# Side-chain swaps in a minibinder against ribosome maturation factor RimM

The binder covers a surface of Bacteroidota RimM formed mostly by β-strands and the start of the protein chain. Aromatic and aliphatic side chains make up much of this patch, with an arginine among them and a pair of glutamates in an adjoining loop.

Target sequence, possibly a single domain of RimM: MKAIQLAEAGKVIRTHGVDGTLHLLADQPIEELAPGEALFLWEDGIRLPFFIVQAEPLEEGEWLVQVEELQSREAARRYAGHPFWLQAHLVGESAEEDSDLVGWKVEDADGKPVGVILSAVEMGEYILLTIDHQGREILLPLHDDLIVSLQEDHRTITLQIADGLLDLD

Starting minibinder, 79 residues: DDDDDDDDDGGYFYVFIELVKIEDPDDYDNAIIFLERLTKKEAKELLKELKEEYPNYKFYVTISKDGVYYNALYKEFLQ

This is the structural model for those sequences.
């Protein structure tokens, strides 16, 4: 019998569909998620293991994951907005933070203010933003194809933001 | 047979055990963690050994089989 190590690897940003599938956004490099591996979710002060049935990559750093223990959207919804962990050997070291974006304003595609960037972490081909949105911390993946405009003089980034990412509660 | 679930006393459970120091129960970075596939008997033996080895730790025990959690029954595994 041998002890294992867990590493926090990102957040569940929302449910997907009606069958209990989770949409994960990594904040650490993850090479691959495979059936039979444990996904650890936050429940009432403890980490609970959920066993992966299938994991599909969406974009770099994002996955749709089905687990044995979740069969409906209602059951899965309680984990949205909370961290997830993996066994540490599945998680690489973080990229360095990109502090140049901290303090920048984010607007949606209609020009409406979303919030202020609290942190920015490079994740290879995308940057993971933490935004102060109306007093809450929201994770937004910054992929190059989501940038509508970048106004350096006003320190403002206009992004296409997927519906539902701002309404996690 | 597929209907032998009631005879499967030797069946395997996923047993997840997280031990944290009593004085700092939120310190997950220093938690001692086990994840094993064990029979009910093996899980009871492991928990007994760990309670003797780690007397100043709080135990968080999760037991599951076939996507079903038995957390409400973990007290039976501690006896």
């Amino acid at each position: 019998m041998k002890a294992i190590q867990l590493a926090e690897a990102g957040k569940v940003i929302r449910t997907h569909g009606v069958d209990g599938t989770l949409h994960l956004l990594a904040d650490q490099p993850i090479e691959e998620l495979a059936p039979g591996e444990a996904l650890f979710l936050w429940e009432d002060g403890i980490r609970l293991p959920f066993f992966i049935v299938q994991a599909e990559p969406l974009e770099e750093g994002e996955w749709l994951v089905q687990v044995e223990e979740l069969q409906s959207r209602e059951a899965a919804r309680r984990y949205a907005g909370h961290p997830f962990w993996l066994q540490a050997h599945l998680v690489g070291e973080s990229a360095e933070e990109d502090s140049d974006l901290v303090g920048w304003k984010v607007e949606d595609a209609d020009g409406k203010p979303v919030g202020v960037i609290l942190s920015a972490v490079e994740m290879g081909e995308y940057i993971l933003l933490t935004i102060d949105h109306q007093g809450r911390e929201i994770l937004l993946p910054l992929h190059d194809d989501l940038i509508v405009s970048l106004q350096e003089d006003h320190r403002t980034i206009t992004l296409q933001i997927a519906d539902g990412l701002l309404d996690l509660d | 047979d597929d209907d032998d679930d009631d005879d499967d006393d030797g069946g395997y459970f996923y047993v997840f055990i997280e031990l944290v120091k009593i004085e700092d129960p939120d310190d997950y970075d220093n938690a001692i963690i086990f994840l094993e596939r064990l029979t009910k008997k093996e899980a009871k033996e492991l928990l007994k050994e760990l309670k003797e080895e780690y007397p100043n730790y709080k135990f968080y025990v999760t037991i599951s089989k076939d996507g079903v959690y038995y957390n409400a029954l973990y007290k039976e595994f501690l006896q």

All structures and binding changes here come from a computer model that evaluates predicted interfaces, and none is measured.

At the start, the binder's first strand sets Tyr14 against target Phe51 and Phe16 against target Phe40 and Pro49, while its Glu18 forms a salt bridge with target Arg47. The second strand runs beside the target's N-terminus, and the third meets target Ile46, Leu48 and Pro49. Each round is compared with the baseline, the best design up to that point. Swaps always refer to the binder.

## Round 1: p.Glu45Lys

Glu45, in the binder's first helix, has no lasting contact with the target. Reversing its charge is predicted to be tolerated, and the baseline stays. The lysine finds no partner either, so charge here probably matters little to the interface.

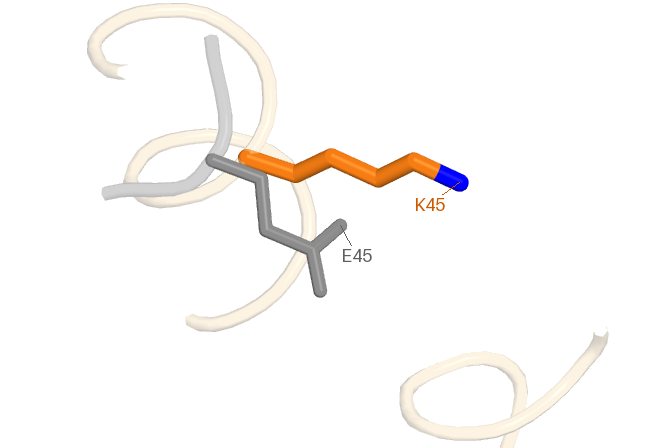
The p.Glu45Lys swap, with no target residue near enough to draw; close-ups show old side chains in gray, new ones in orange and target residues in blue. Each close-up shows one of several predicted models, with close polar atoms joined by dashes; the text follows the consensus of the predictions, so the two can differ.

## Round 2: p.Tyr69Val

Binder Tyr69, in a loop, lies against target Phe50 and Glu69 and hydrogen-bonds to the backbone of target Pro49. With valine, computed binding is about level, and the swap is not kept. Only the contact with target Glu69 remains, which suggests that the ring and its hydrogen bond are dispensable.

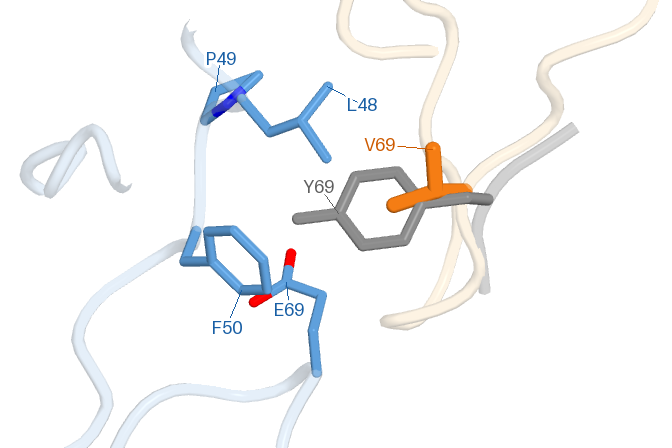
The p.Tyr69Val swap beside target Leu48, Pro49, Phe50 and Glu69.

## Round 3: p.Ala31Asp and p.Gly67Tyr

Both positions are in binder loops, where Ala31 grazes target Arg47 and Gly67 grazes target Glu68 and Glu69. The pair is predicted to be severely damaging and is dropped. The model cannot place the variant reliably. A tyrosine might crowd the target or strain its own loop, but this round cannot separate that from the aspartate's effect.

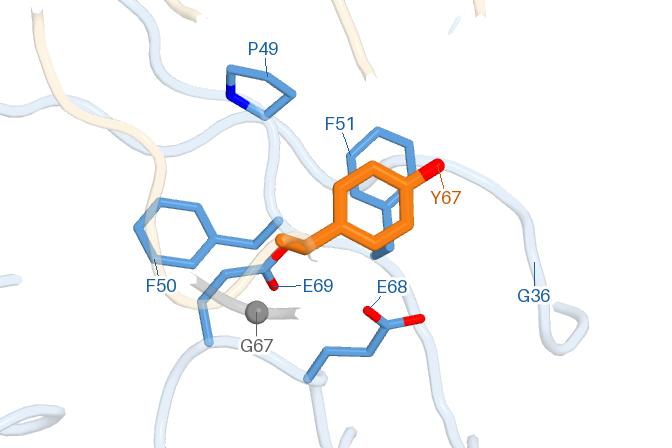
The p.Gly67Tyr swap, overlaid on the earlier design's pose, with target Pro49, Phe50, Phe51, Glu68 and Glu69.

## Round 4: p.Thr62Ile and p.Asn71Val

Thr62, on the binder's third strand, rests on target Leu48 and Pro49, while loop residue Asn71 has no steady partner. Together the swaps leave predicted binding essentially unchanged, and neither is kept. Ile62 keeps target Leu48 and trades Pro49 for Ile46, and Val71 makes no lasting contact. One nonpolar contact may simply stand in for another.

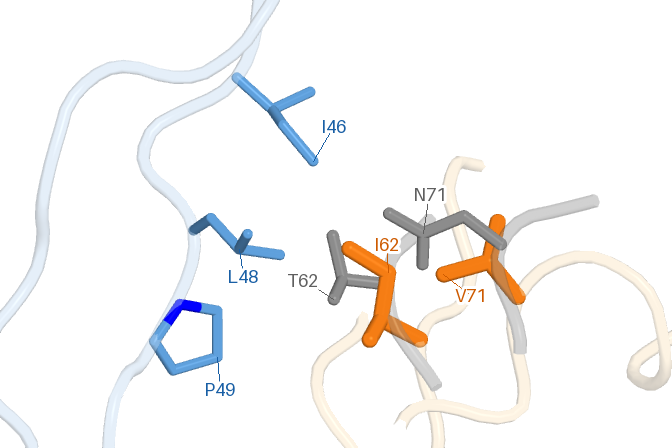
The p.Thr62Ile and p.Asn71Val swaps near target Ile46, Leu48 and Pro49.

## Round 5: p.Glu36Tyr

Glu36, on the binder's second strand, leans against target Met1. Computed binding goes down with tyrosine, so glutamate stays. The variant's placement is uncertain. A rigid ring may fit beside the target's N-terminus less well than a flexible acidic side chain.

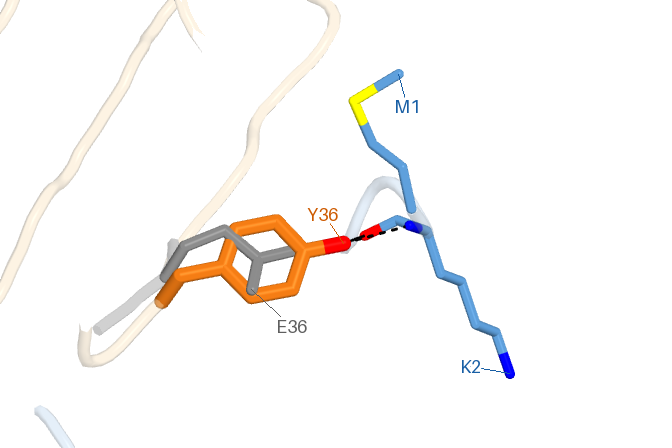
The p.Glu36Tyr swap beside target Met1 and Lys2.

## Round 6: p.Tyr69Phe

This swap removes the hydroxyl from binder Tyr69, which touches target Phe50 and Glu69 and bonds to the Pro49 backbone. It is predicted to be tolerated, leaving the baseline as it is. Phenylalanine keeps both side-chain contacts and loses the hydrogen bond. As with valine, that bond appears to contribute little.

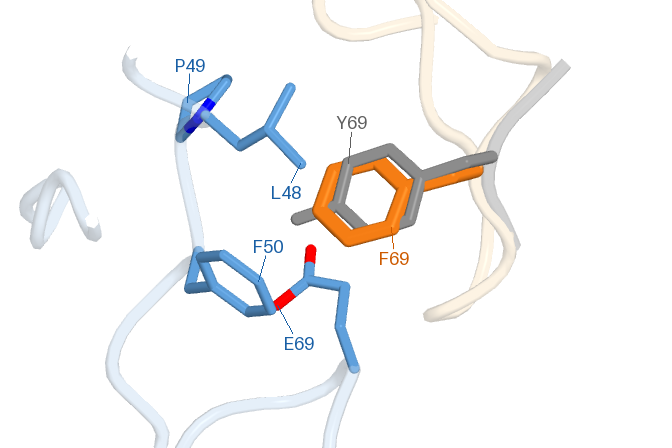
The p.Tyr69Phe swap with target Leu48, Pro49, Phe50 and Glu69.

## Round 7: p.Ile32Trp

Ile32, on the binder's second strand, only brushes target Ala3. Tryptophan is predicted to weaken binding sharply and is discarded. No dependable binding arrangement emerges. The bulky indole may disturb the fold or the neighboring backbone pairing between binder Ile33 and target Ile4.

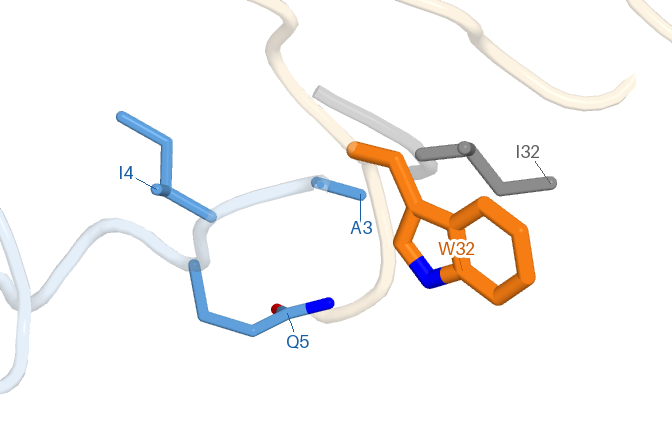
The p.Ile32Trp swap next to target Ala3, Ile4 and Gln5.

## Round 8: p.Leu35Ile

Leu35, further along that strand, sits against target Phe51. Its isomer is predicted to be damaging, and leucine remains. The model is unsure how this variant docks. Since size and hydrophobicity barely change, shape is the likely cause: isoleucine branches closer to the backbone and may meet the ring less well.

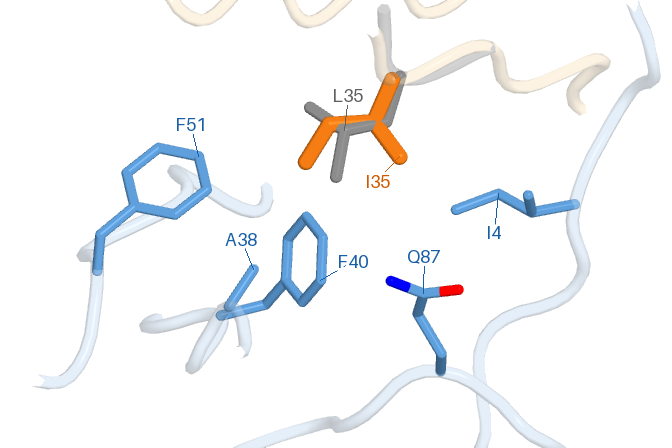
The p.Leu35Ile swap among target Ile4, Ala38, Phe40, Phe51 and Gln87.

## Round 9: p.Gly67Ala

Here binder Gly67, lightly touching target Glu68 and Glu69, gains just a methyl group. Computed binding falls steeply, and the swap is rejected. The variant has no trustworthy pose. Such sensitivity suggests that the loop needs backbone angles that favor glycine, or a very close approach to the target.

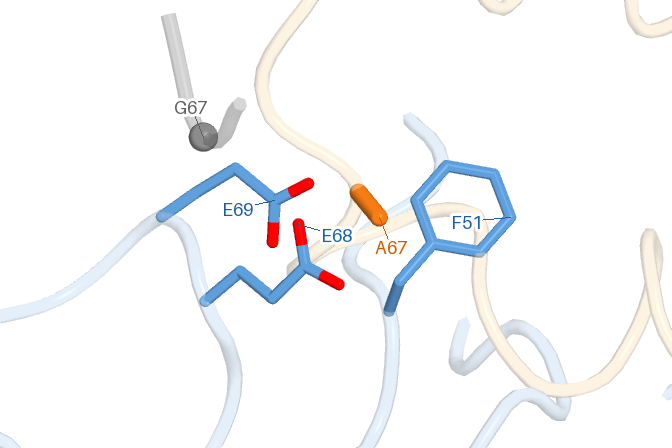
The p.Gly67Ala swap, overlaid on the earlier design's pose, with target Phe51, Glu68 and Glu69.

## Round 10: p.Gly67Arg

This swap puts a positive charge at the binder glycine that skirts target Glu68 and Glu69. Arginine is predicted to weaken binding, though less than alanine, and glycine stays. Again the docking is unresolved. Attraction to the glutamates might offset part of the cost, but the shared problem is probably the loss of glycine, since the penalty does not follow size.

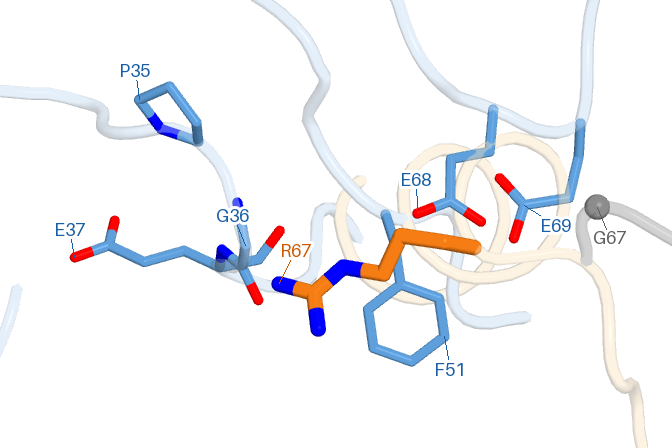
The p.Gly67Arg swap, overlaid on the earlier design's pose, with target Glu37, Phe51, Glu68 and Glu69.

## Round 11: p.Tyr28Glu

Tyr28 reaches from a binder loop to target Trp42 and Arg47. With glutamate, computed binding goes down, and the baseline is unchanged. The model offers no reliable placement. Although glutamate could pair with arginine, it lacks the flat aromatic face that probably suits both target side chains.

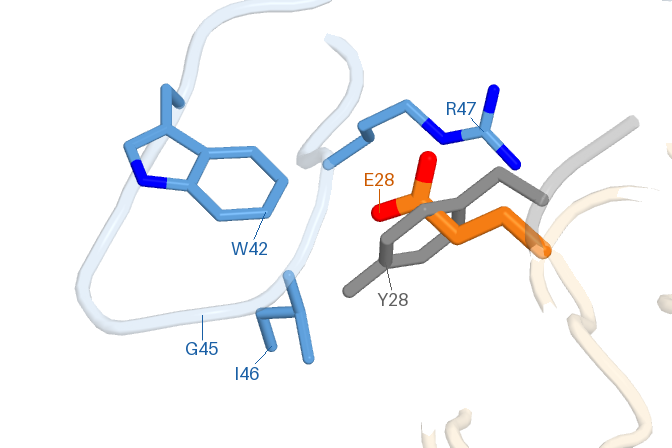
The p.Tyr28Glu swap with target Trp42, Gly45, Ile46 and Arg47.

## Round 12: p.Asn71Tyr

Binder Asn71 sits in its loop without a persistent target contact. Tyrosine is predicted to be advantageous, and this design becomes the baseline. Tyr71 has no steady partner either, but binder Tyr74 now meets target Ile46. The effect may be indirect, with the ring settling this stretch of the binder in a way that valine, tried alongside p.Thr62Ile, apparently does not.

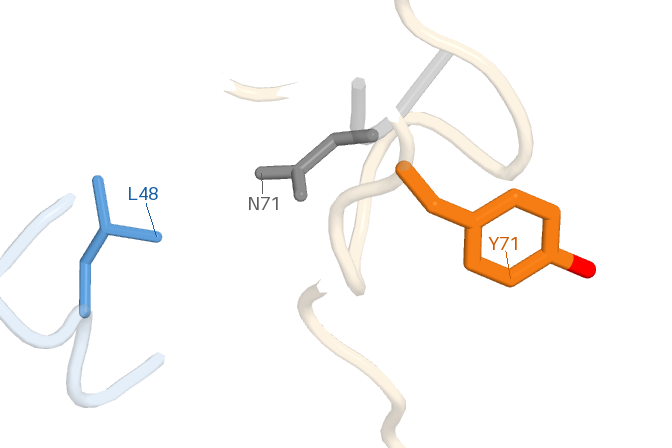
The p.Asn71Tyr swap near target Leu48.

## Round 13: p.Phe34Tyr and p.Leu46Phe

Phe34, on the binder's second strand, covers target Met1, Lys2 and Ala3, and Leu46, on its first helix, also touches Met1. Computed binding goes up, and both swaps join p.Asn71Tyr in the baseline. Tyr34 keeps Lys2 and Ala3 but releases Met1, which now contacts binder Phe46 and, newly, Leu38. The methionine may gain a better nonpolar cradle, although neither swap can be credited alone.

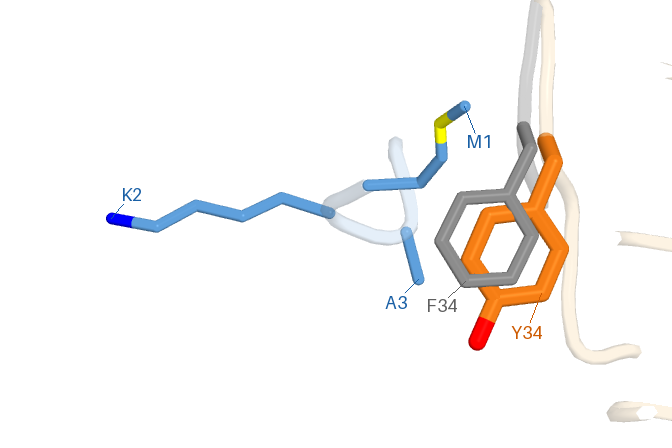
The p.Phe34Tyr swap beside target Met1, Lys2 and Ala3.

## Round 14: p.Phe16Gly and p.Tyr28Pro

Phe16, on the binder's first strand, presses against target Phe40 and Pro49. Binder Tyr28 contacts target Trp42 and Arg47, and in this baseline its backbone also hydrogen-bonds to Arg47. The combination is predicted to be highly damaging and is set aside. Gly16 has no lasting contact and Pro28 merely skims Arg47, while binder Leu35 picks up target Pro49. Removing both rings probably strips much of the interface's packing, though each swap's share is unknown.

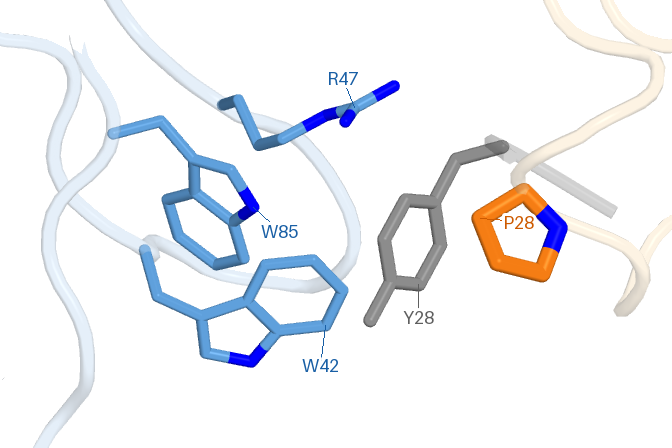
The p.Tyr28Pro swap with target Trp42, Arg47 and Trp85.

## Round 15: p.Ile33Ser

Ile33, on the binder's second strand, pairs backbone to backbone with target Ile4, and its side chain touches target Ile4 and Leu6. Serine is predicted to strengthen binding and is carried forward. The backbone hydrogen bond survives while the side-chain contacts go. Binder Phe16 gains target Arg47, and binder Tyr74 loses target Ile46. A smaller residue may let the surfaces settle differently, but the contacts do not clearly explain the gain.

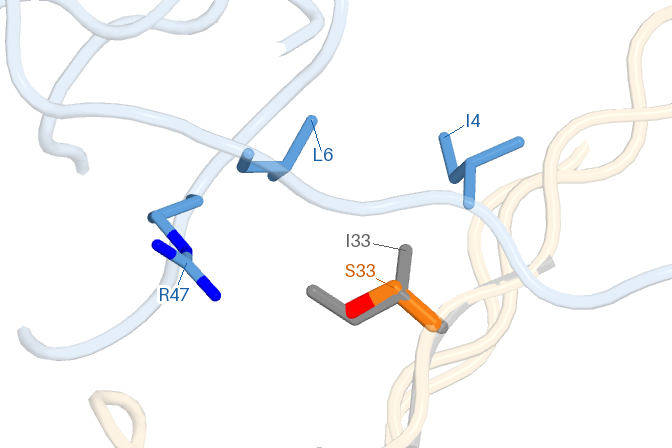
The p.Ile33Ser swap with target Ile4, Leu6 and Arg47.

## The final design

The best design carries p.Ile33Ser, p.Phe34Tyr, p.Leu46Phe and p.Asn71Tyr. Its predicted binding is far stronger than the starting design's, and its interface is modelled with confidence.

Final sequence: DDDDDDDDDGGYFYVFIELVKIEDPDDYDNAISYLERLTKKEAKEFLKELKEEYPNYKFYVTISKDGVYYYALYKEFLQ

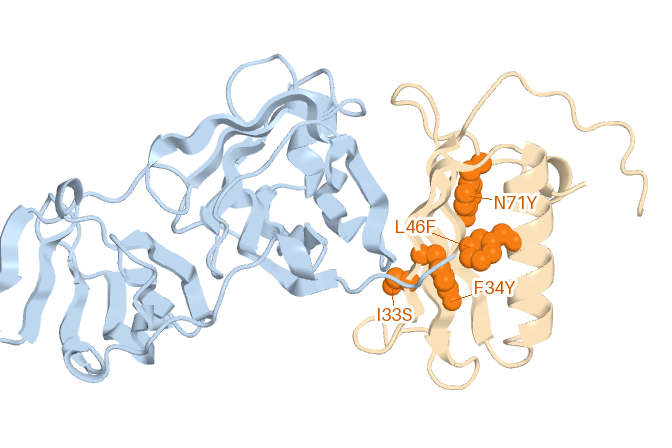
The final complex, with the target in pale blue, the binder in pale orange and side chains that differ from the start as orange spheres.

## What the predictions favor on this surface

The predictions favor aromatic binder residues over the target's strands. In the final model, binder Phe16 touches target Leu6, Phe40, Arg47 and Pro49, and binder Tyr28 meets target Trp42, Arg47 and Trp85. Target Phe51 is covered by Tyr14 and Leu35, with leucine preferred to isoleucine. Tyr14, the Glu18 salt bridge to target Arg47 and the Tyr60 contact with target Ile46 persist, but their importance is untested.

Along the target's N-terminus, a small serine is favored at binder position 33, where the backbone pairs with target Ile4. Binder Glu36, Leu38 and Phe46 surround target Met1, and Tyr34 and Phe46 are supported as a pair. The binder's later loop does best with glycine at 67, whose backbone ends up hydrogen-bonded to target Glu68, and with tyrosine at 71, despite its lack of direct contact. Binder positions 45, 62 and 69 accept the replacements tried.

The predictions argue against replacing binder Gly67, putting tryptophan at 32 or tyrosine at 36, and giving up the ring at 28, whether alone or together with the one at 16.